Mutating a minibinder against a phage protein

The target is a phage protein from Chlamydiia, possibly a single domain of it.

Target sequence: MENKFTWGDPVVIAKNAPLNFHPGEFASVCGFYKISSEEGAKEFQCKLGDWVYTVEFSDRSDIQIAELYLEKYDAK

Starting binder sequence: GERRVLILSKKESKEFLNKFKDELKNAKTDKELEALGDKILKELGIEIEPDDTSIYIIEVGGQTLSFPALSKGYRKAIVRFLKDVLRAQ

In silico complex, binder last:
Amino acid sequence: MENKFTWGDPVVIAKNAPLNFHPGEFASVCGFYKISSEEGAKEFQCKLGDWVYTVEFSDRSDIQIAELYLEKYDAK
Amino acid sequence: GERRVLILSKKESKEFLNKFKDELKNAKTDKELEALGDKILKELGIEIEPDDTSIYIIEVGGQTLSFPALSKGYRKAIVRFLKDVLRAQ
């Protein structure tokens, strides 16, 4: 399955994401890899084969977060 | 941005993961993850300068991590990626 986001893409953390993933915050995609272990899938609360992204916030801090908790930032 | 690719063979990947096995299992805090990430990058021969605009693509154990050098999140990212590769074996 192909990754939905790539380097530099603006995203927002889904409002229903777990609190430790900073729901509602805006970020930029910085890196990604596909989860290949069951333990990794459990840790990120996702499934085998799901994408995990490094995202960077405006204060230059970062987290890793599964694709299912990211939404495309749609500036109009 | 220049792409920089590093691919470890099956043998190189096994040796590399075995070398860092305990450190990968034990690193948990941001500070620990960042320190281990720096150590791992040095072992891979990767020196990232502050103004490096390259995109790095690293394959270990048949799995691929991609990251831009400008983002400082790559140190933690490589560690979490390698933890996942190790756990998948």

All structures and effects described here are computational predictions, judged at the binding interface rather than measured.

Mutant 1. How is the thermodynamic favourability of binding affected by the binder mutations Gly61→Met and Arg87→Glu? Prediction: It goes up greatly. Loop position 61 makes no steady target contact either way. On helix 3, Glu87 still touches the target's Glu39, but now as a like charge, and the salt bridge to Glu43 is gone. Elsewhere, binder Arg3 and Lys76 gain packing on target Trp7 and Asp62, and binder Ser71 hydrogen-bonds to Glu56. The mutated residues' own contacts do not explain the gain. Both mutations are kept, and this design becomes the template for further mutants.

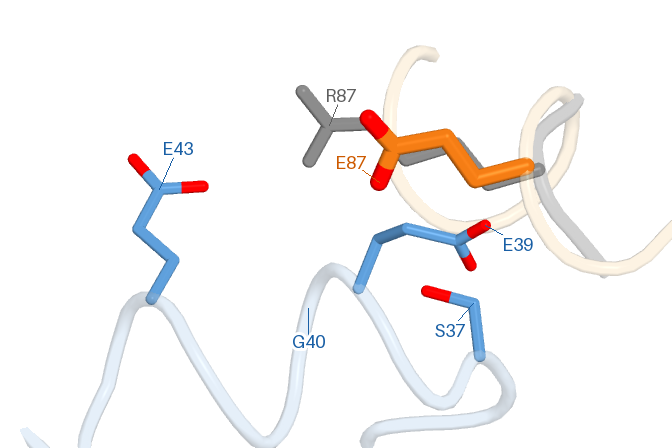
Binder Arg87→Glu, with the old side chain gray, the new one orange, and target Ser37, Glu39, Gly40 and Glu43 blue. In every panel, a dashed line is a polar contact in that particular model; only those that persist from model to model count as bonds in the text.

Mutant 2. What would you expect if Leu33→Glu and Arg80→Asn were applied to the template? Prediction: Expect much weaker binding. Binder position 33, on helix 2, has no steady target contact. Arg80, on helix 3, forms a salt bridge with target Glu43, packs on Phe44 and Gln64, and hydrogen-bonds to Gln64. Short, neutral Asn keeps only the Gln64 packing. That is the likelier cause, though Glu33 could also unsettle the binder's fold.

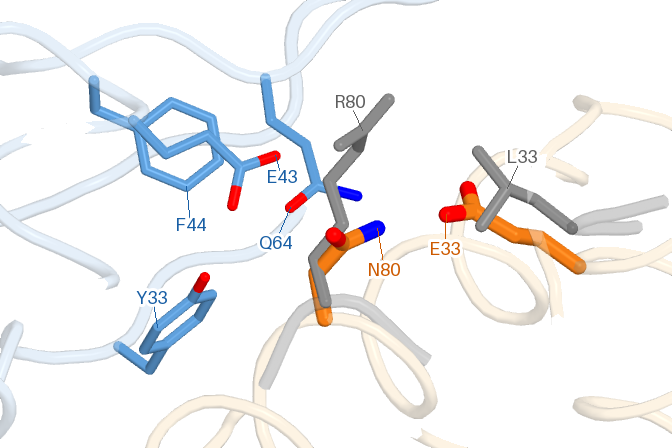
Arg80→Asn and Leu33→Glu, with target Tyr33, Glu43, Phe44 and Gln64.

Mutant 3. Does the Ile55→Arg mutant bind the target less or more avidly than the template? Prediction: About equally avidly. Both residues pack on target Trp7 from strand 2, so arginine's long hydrocarbon stem can plausibly stand in for isoleucine. The template stays.

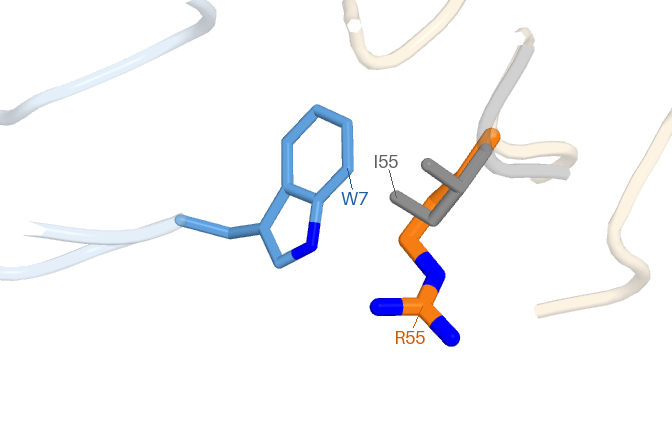
Ile55→Arg, with target Trp7.

Mutant 4. How does the Leu65→His mutant fare against the target? Prediction: It fares far worse. Like leucine, histidine packs on target Tyr33 from strand 3, and it adds a hydrogen bond to the Phe32 backbone. However, binder Ser71, Lys76 and Arg80 all lose contacts. A polar ring may fit poorly where a hydrophobic side chain sat, disturbing more than its new bond repays.

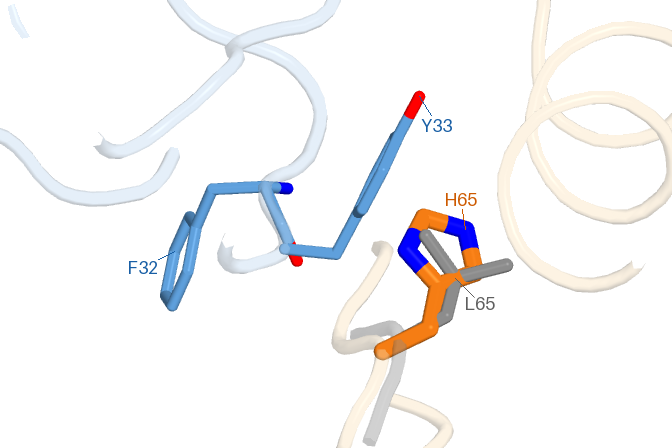
Leu65→His, with target Phe32 and Tyr33.

Mutant 5. What is the binding consequence of Phe81→Thr with Asp84→Gln? Prediction: Greatly reduced binding. In the template's helix 3, Phe81 packs on target Tyr33, while Asp84 packs on Tyr33, Ile35 and Ser36 and hydrogen-bonds to the side chains and backbone of Ser36 and Ser37. The mutant yields no reliable model of the complex, and either mutation could be responsible.

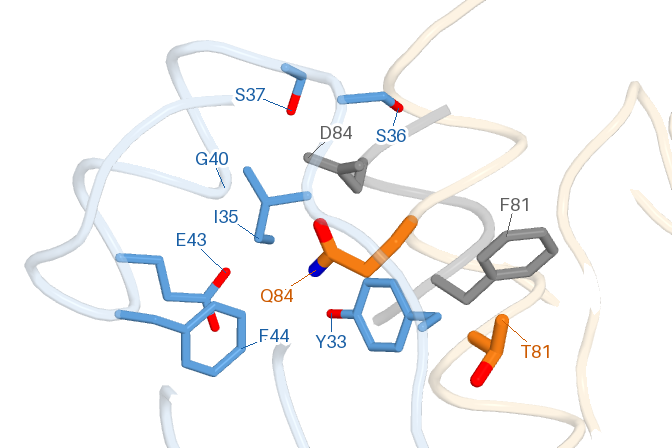
Asp84→Gln and Phe81→Thr, with target Tyr33, Ile35, Ser36, Ser37, Glu43 and Phe44.

Mutant 6. How does Arg3→Lys affect the favourability of binding? Prediction: It is essentially unaffected. Arg3, on strand 1, rests against target Trp7, whereas lysine makes no steady contact. That packing seems dispensable, but with nothing gained the template stays.

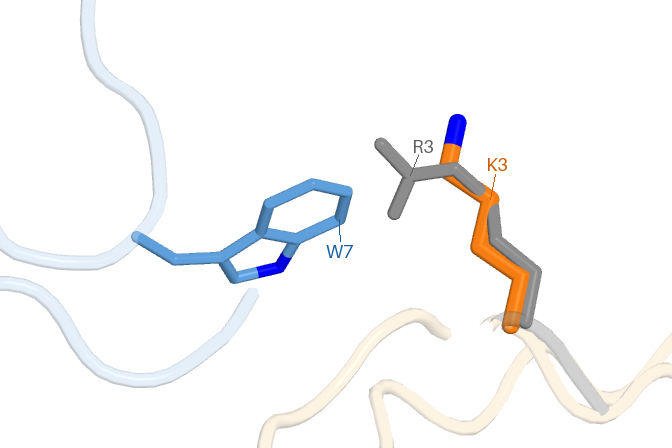
Arg3→Lys, with target Trp7.

Mutant 7. What would you expect from Ala88→Met? Prediction: Expect roughly unchanged binding. Near the end of helix 3, alanine packs on target Ser36 and Ser37, and methionine on Ser36 alone. This polar loop probably offers little for a longer hydrophobic side chain to grip. The mutation is not kept.

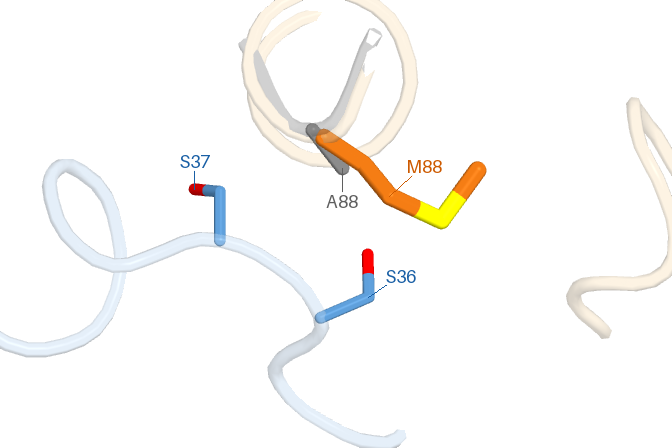
Ala88→Met, with target Ser36 and Ser37.

Mutant 8. Does the mutant with Lys76→Leu and Glu87→Arg bind less or more avidly than the template? Prediction: Far less avidly. Arg87 restores the salt bridge to target Glu43. Lys76, on helix 3, had packed on target Asp62, paired with its charge and hydrogen-bonded to its backbone, whereas leucine merely grazes Gln64. Losing that anchor is a plausible cause, but reversing an earlier mutation at 87 may also contribute.

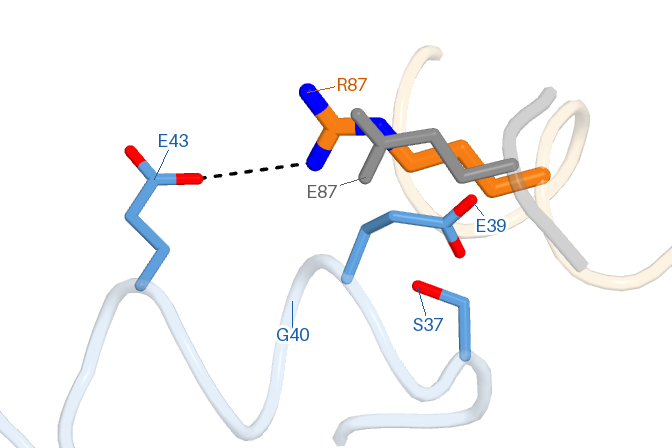
Glu87→Arg, with target Ser37, Glu39, Gly40 and Glu43.

Mutant 9. How does the Asp84→Glu mutant fare compared with the template? Prediction: It fares far worse. The charge is the same and the side chain only one methylene longer, yet the binder can no longer be placed confidently. Aspartate's hydrogen bonds to target Ser36 and Ser37 apparently depend on its exact reach.

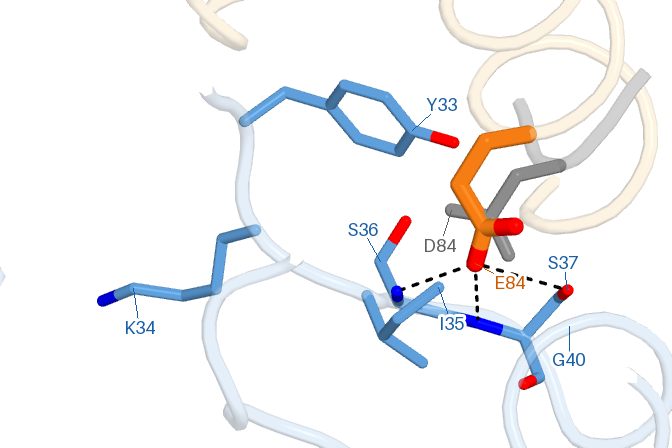
Asp84→Glu, with target Tyr33, Lys34, Ile35, Ser36, Ser37 and Gly40.

Mutant 10. What does Glu87→Phe mean for binding? Prediction: Essentially unaltered binding. Phenylalanine keeps the packing on target Glu39 and removes the like-charge pairing. This suggests that the repulsion costs little and that position 87 needs no negative charge. Glu87 stays in the template.

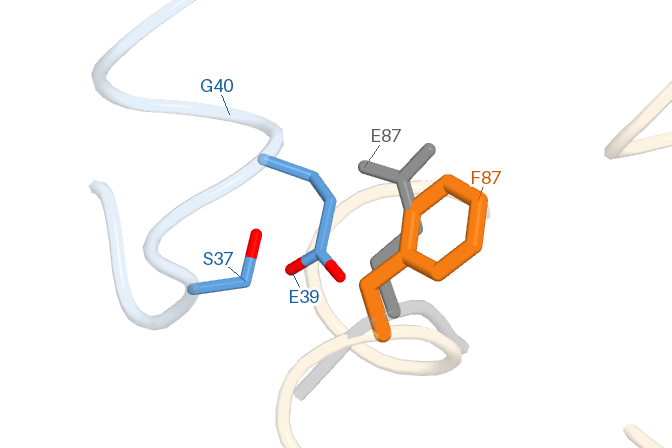
Glu87→Phe, with target Ser37, Glu39 and Gly40.

Mutant 11. How is the favourability of binding affected by Pro68→Ile and Ala77→His? Prediction: It hardly changes. On strand 3, Ile68 keeps proline's packing on target Trp7 and Cys30 and adds a backbone hydrogen bond with Cys30. On helix 3, Ala77 only brushed the target, while histidine packs on Gly31, Phe32, Tyr33 and Thr54 and hydrogen-bonds to Thr54 and the Phe32 backbone. Binder Gln63 and Leu65 lose their packing, perhaps offsetting these gains. Neither mutation is kept.

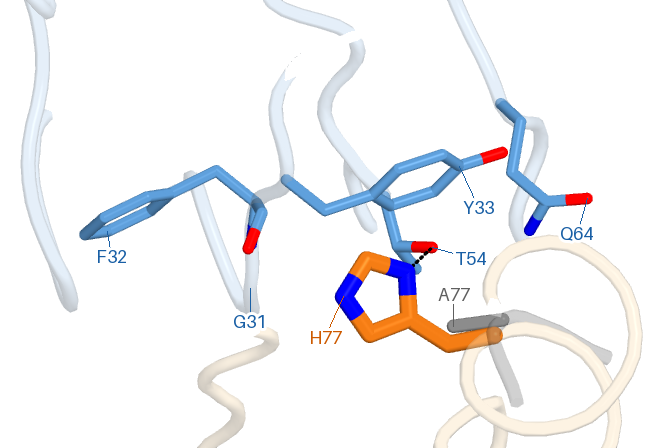
Ala77→His, with target Gly31, Phe32, Tyr33, Thr54 and Gln64.

Mutant 12. What would you expect if Gly73→Ala and Glu87→Gln were applied? Prediction: Expect much weaker binding. Gln87 still packs on target Glu39 and gains a hydrogen bond to Ser37. Gly73, on helix 3, scarcely meets the target, but alanine presses on Asp62. Binder Ser71 loses its hydrogen bond to Glu56, and Lys76 its bond to the Asp62 backbone. Since position 87 accepted phenylalanine, crowding by the new methyl group is the likelier, though unproven, cause.

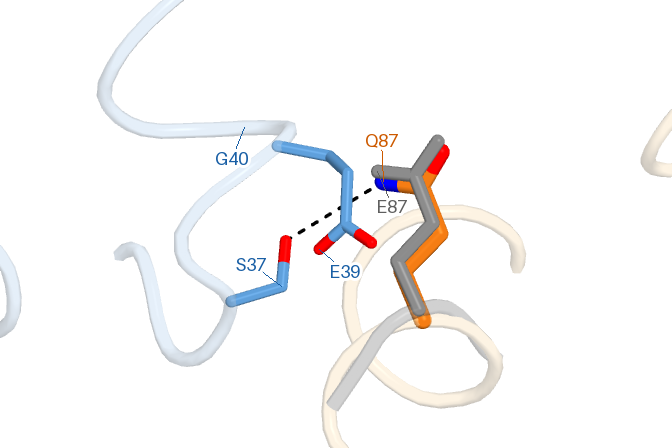
Glu87→Gln, with target Ser37, Glu39 and Gly40.

Mutant 13. Does the mutant with Ser66→Tyr and Lys76→Tyr bind less or more avidly? Prediction: Far less avidly. No dependable bound arrangement emerges. Ser66, on strand 3, normally packs on target Trp7 and pairs backbone to backbone with Phe32, where a bulky ring may not fit. Tyr76 also lacks the charge to pair with target Asp62. The two effects cannot be separated.

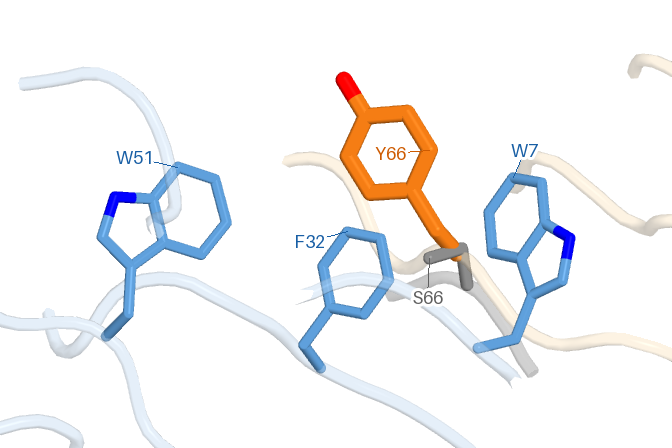
Ser66→Tyr, with target Trp7, Phe32 and Trp51.

Mutant 14. How does the mutant with Thr64→Val and Ser71→Tyr fare? Prediction: It fares far worse. The modelled complex is too uncertain to show new contacts. In the template, Thr64 on strand 3 only skims the target, while Ser71 in the following loop packs on target Cys30 and hydrogen-bonds to Glu56. Valine resembles threonine in shape, so the much larger tyrosine is the stronger suspect.

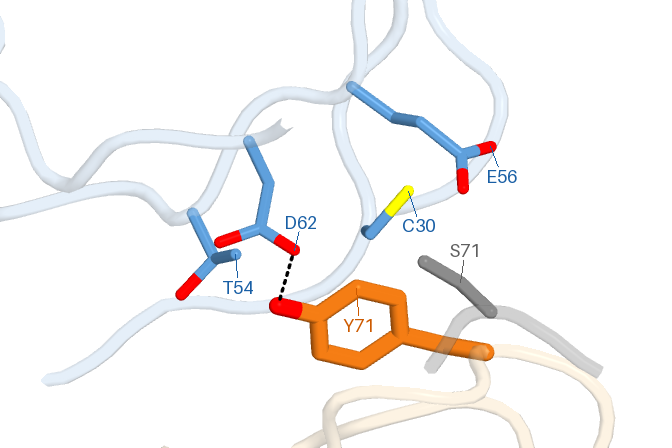
Ser71→Tyr, with target Cys30, Thr54, Glu56 and Asp62.

Mutant 15. What is the binding consequence of Phe67→Ala with Phe81→Met? Prediction: Greatly reduced binding. Position 67, on strand 3, hardly reaches the target either way, and Met81 still packs on target Tyr33. Binder Gln63 and Leu65 lose their packing on Ser36 and Tyr33. Removing two aromatic rings may loosen the binder's support for its binding face, though the pair does not reveal which matters.

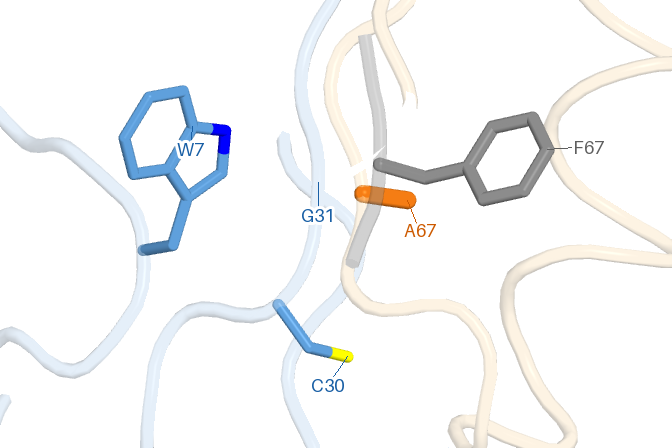
Phe67→Ala, with target Trp7, Cys30 and Gly31.

Mutant 16. How do Asp84→Asn and Glu87→Met affect the favourability of binding? Prediction: It goes down steeply. The model finds no convincing placement for the binder. Asparagine matches aspartate's size but is neutral and swaps a hydrogen-bond acceptor for a donor, which probably suits target Ser36 and Ser37 poorly. Met87 may contribute, but position 84 has already proved sensitive on its own.

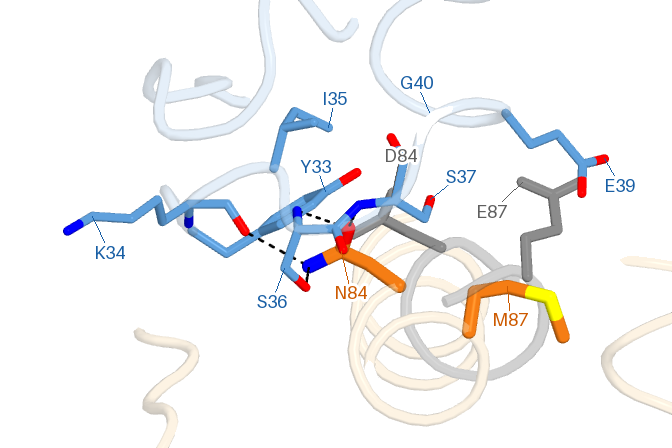
Asp84→Asn and Glu87→Met, with target Tyr33, Lys34, Ile35, Ser36, Ser37, Glu39 and Gly40.

Mutant 17. What would you expect from Ser71→Asn with Ala88→Thr? Prediction: Expect roughly unchanged binding. Asn71 keeps the packing on target Cys30 and the hydrogen bond to Glu56, which it now also packs against. Thr88 touches target Ser36 and Ser37 as alanine did. Modest polar side chains seem acceptable at both sites, but the template stays.

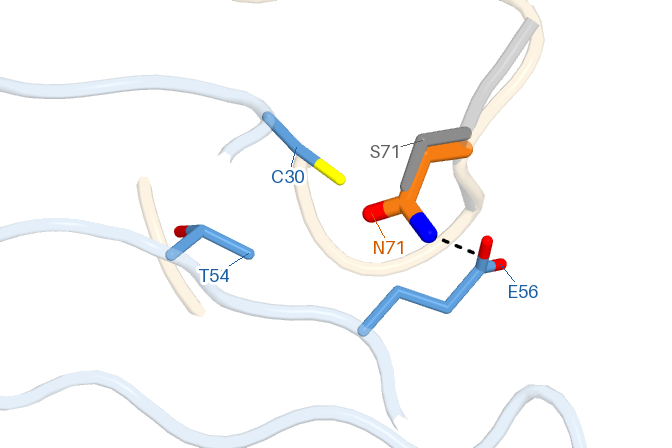
Ser71→Asn, with target Cys30, Thr54 and Glu56.

Mutant 18. Does Phe81→Met alone make the binder less or more avid? Prediction: Far less avid. Methionine still packs on target Tyr33, but binder Gln63 loses its contact with Ser36 and Ser71 its hydrogen bond to Glu56. A flat, rigid ring probably fills this site better than a flexible chain. This mutation could by itself account for the decline of mutant 15.

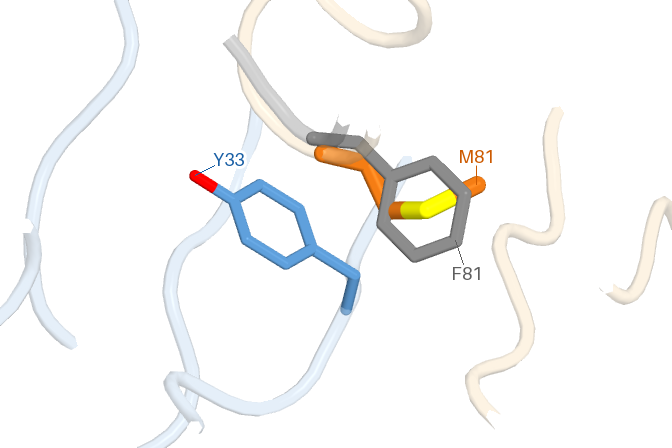
Phe81→Met, with target Tyr33.

Mutant 19. How does the Pro68→Thr mutant fare against the target? Prediction: It fares better. Threonine gives up proline's packing on target Trp7, keeps that on Cys30 and adds a backbone hydrogen bond with Cys30. Unlike proline, it has a backbone NH, which plausibly extends the strand pairing. Ile68 made the same bond without a net gain, so either the side chain matters too or the accompanying His77 masked a benefit. This mutant becomes the template.

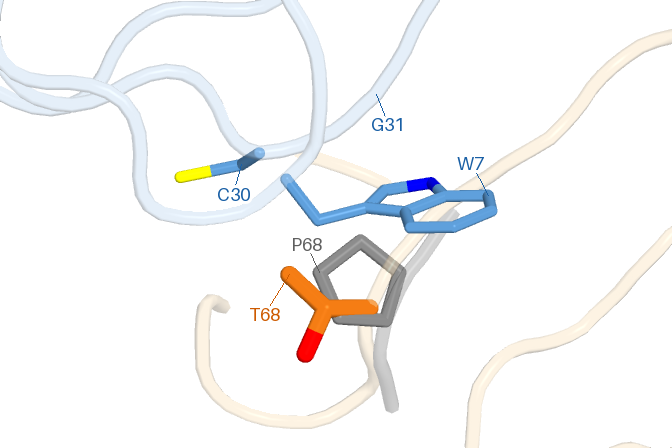
Pro68→Thr, with target Trp7, Cys30 and Gly31.

The best design carries Gly61→Met, Pro68→Thr and Arg87→Glu. Its interface is modelled with confidence, and it is predicted to bind far better than the starting binder.

Final binder sequence: GERRVLILSKKESKEFLNKFKDELKNAKTDKELEALGDKILKELGIEIEPDDTSIYIIEVMGQTLSFTALSKGYRKAIVRFLKDVLEAQ

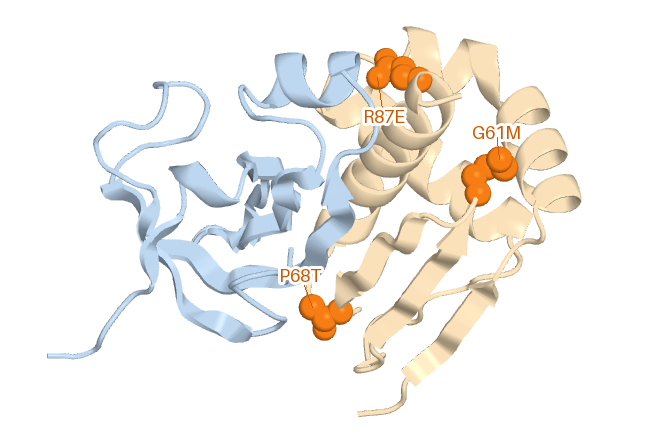
The whole final complex, with the target pale blue, the binder pale orange and side chains that differ from the start as orange spheres.

The predictions favor a binder that lays a strand along the target's Cys30 to Phe32 and a helix beside it. On the strand, they favor small Ser66 next to target Trp7, Thr68 pairing with Cys30, and hydrophobic Leu65 on Tyr33. In the following loop, serine or asparagine at binder position 71 suits target Glu56.

On the helix, the clearest preferences are aspartate at 84, for the target's Ser36 and Ser37, and phenylalanine at 81, for Tyr33. Evidence from paired mutations also supports long, positive Lys76 and Arg80 facing target Asp62 and Glu43, and glycine at 73. Binder positions 3, 55, 87 and 88 tolerate some variation.

The predictions argue against lengthening or neutralising Asp84, removing the ring at 81, placing histidine at 65 and, less certainly, adding bulk at 66, 71 or 73. They also favor protecting existing contacts over collecting new ones, since an extra hydrogen bond or salt bridge often comes with no predicted gain.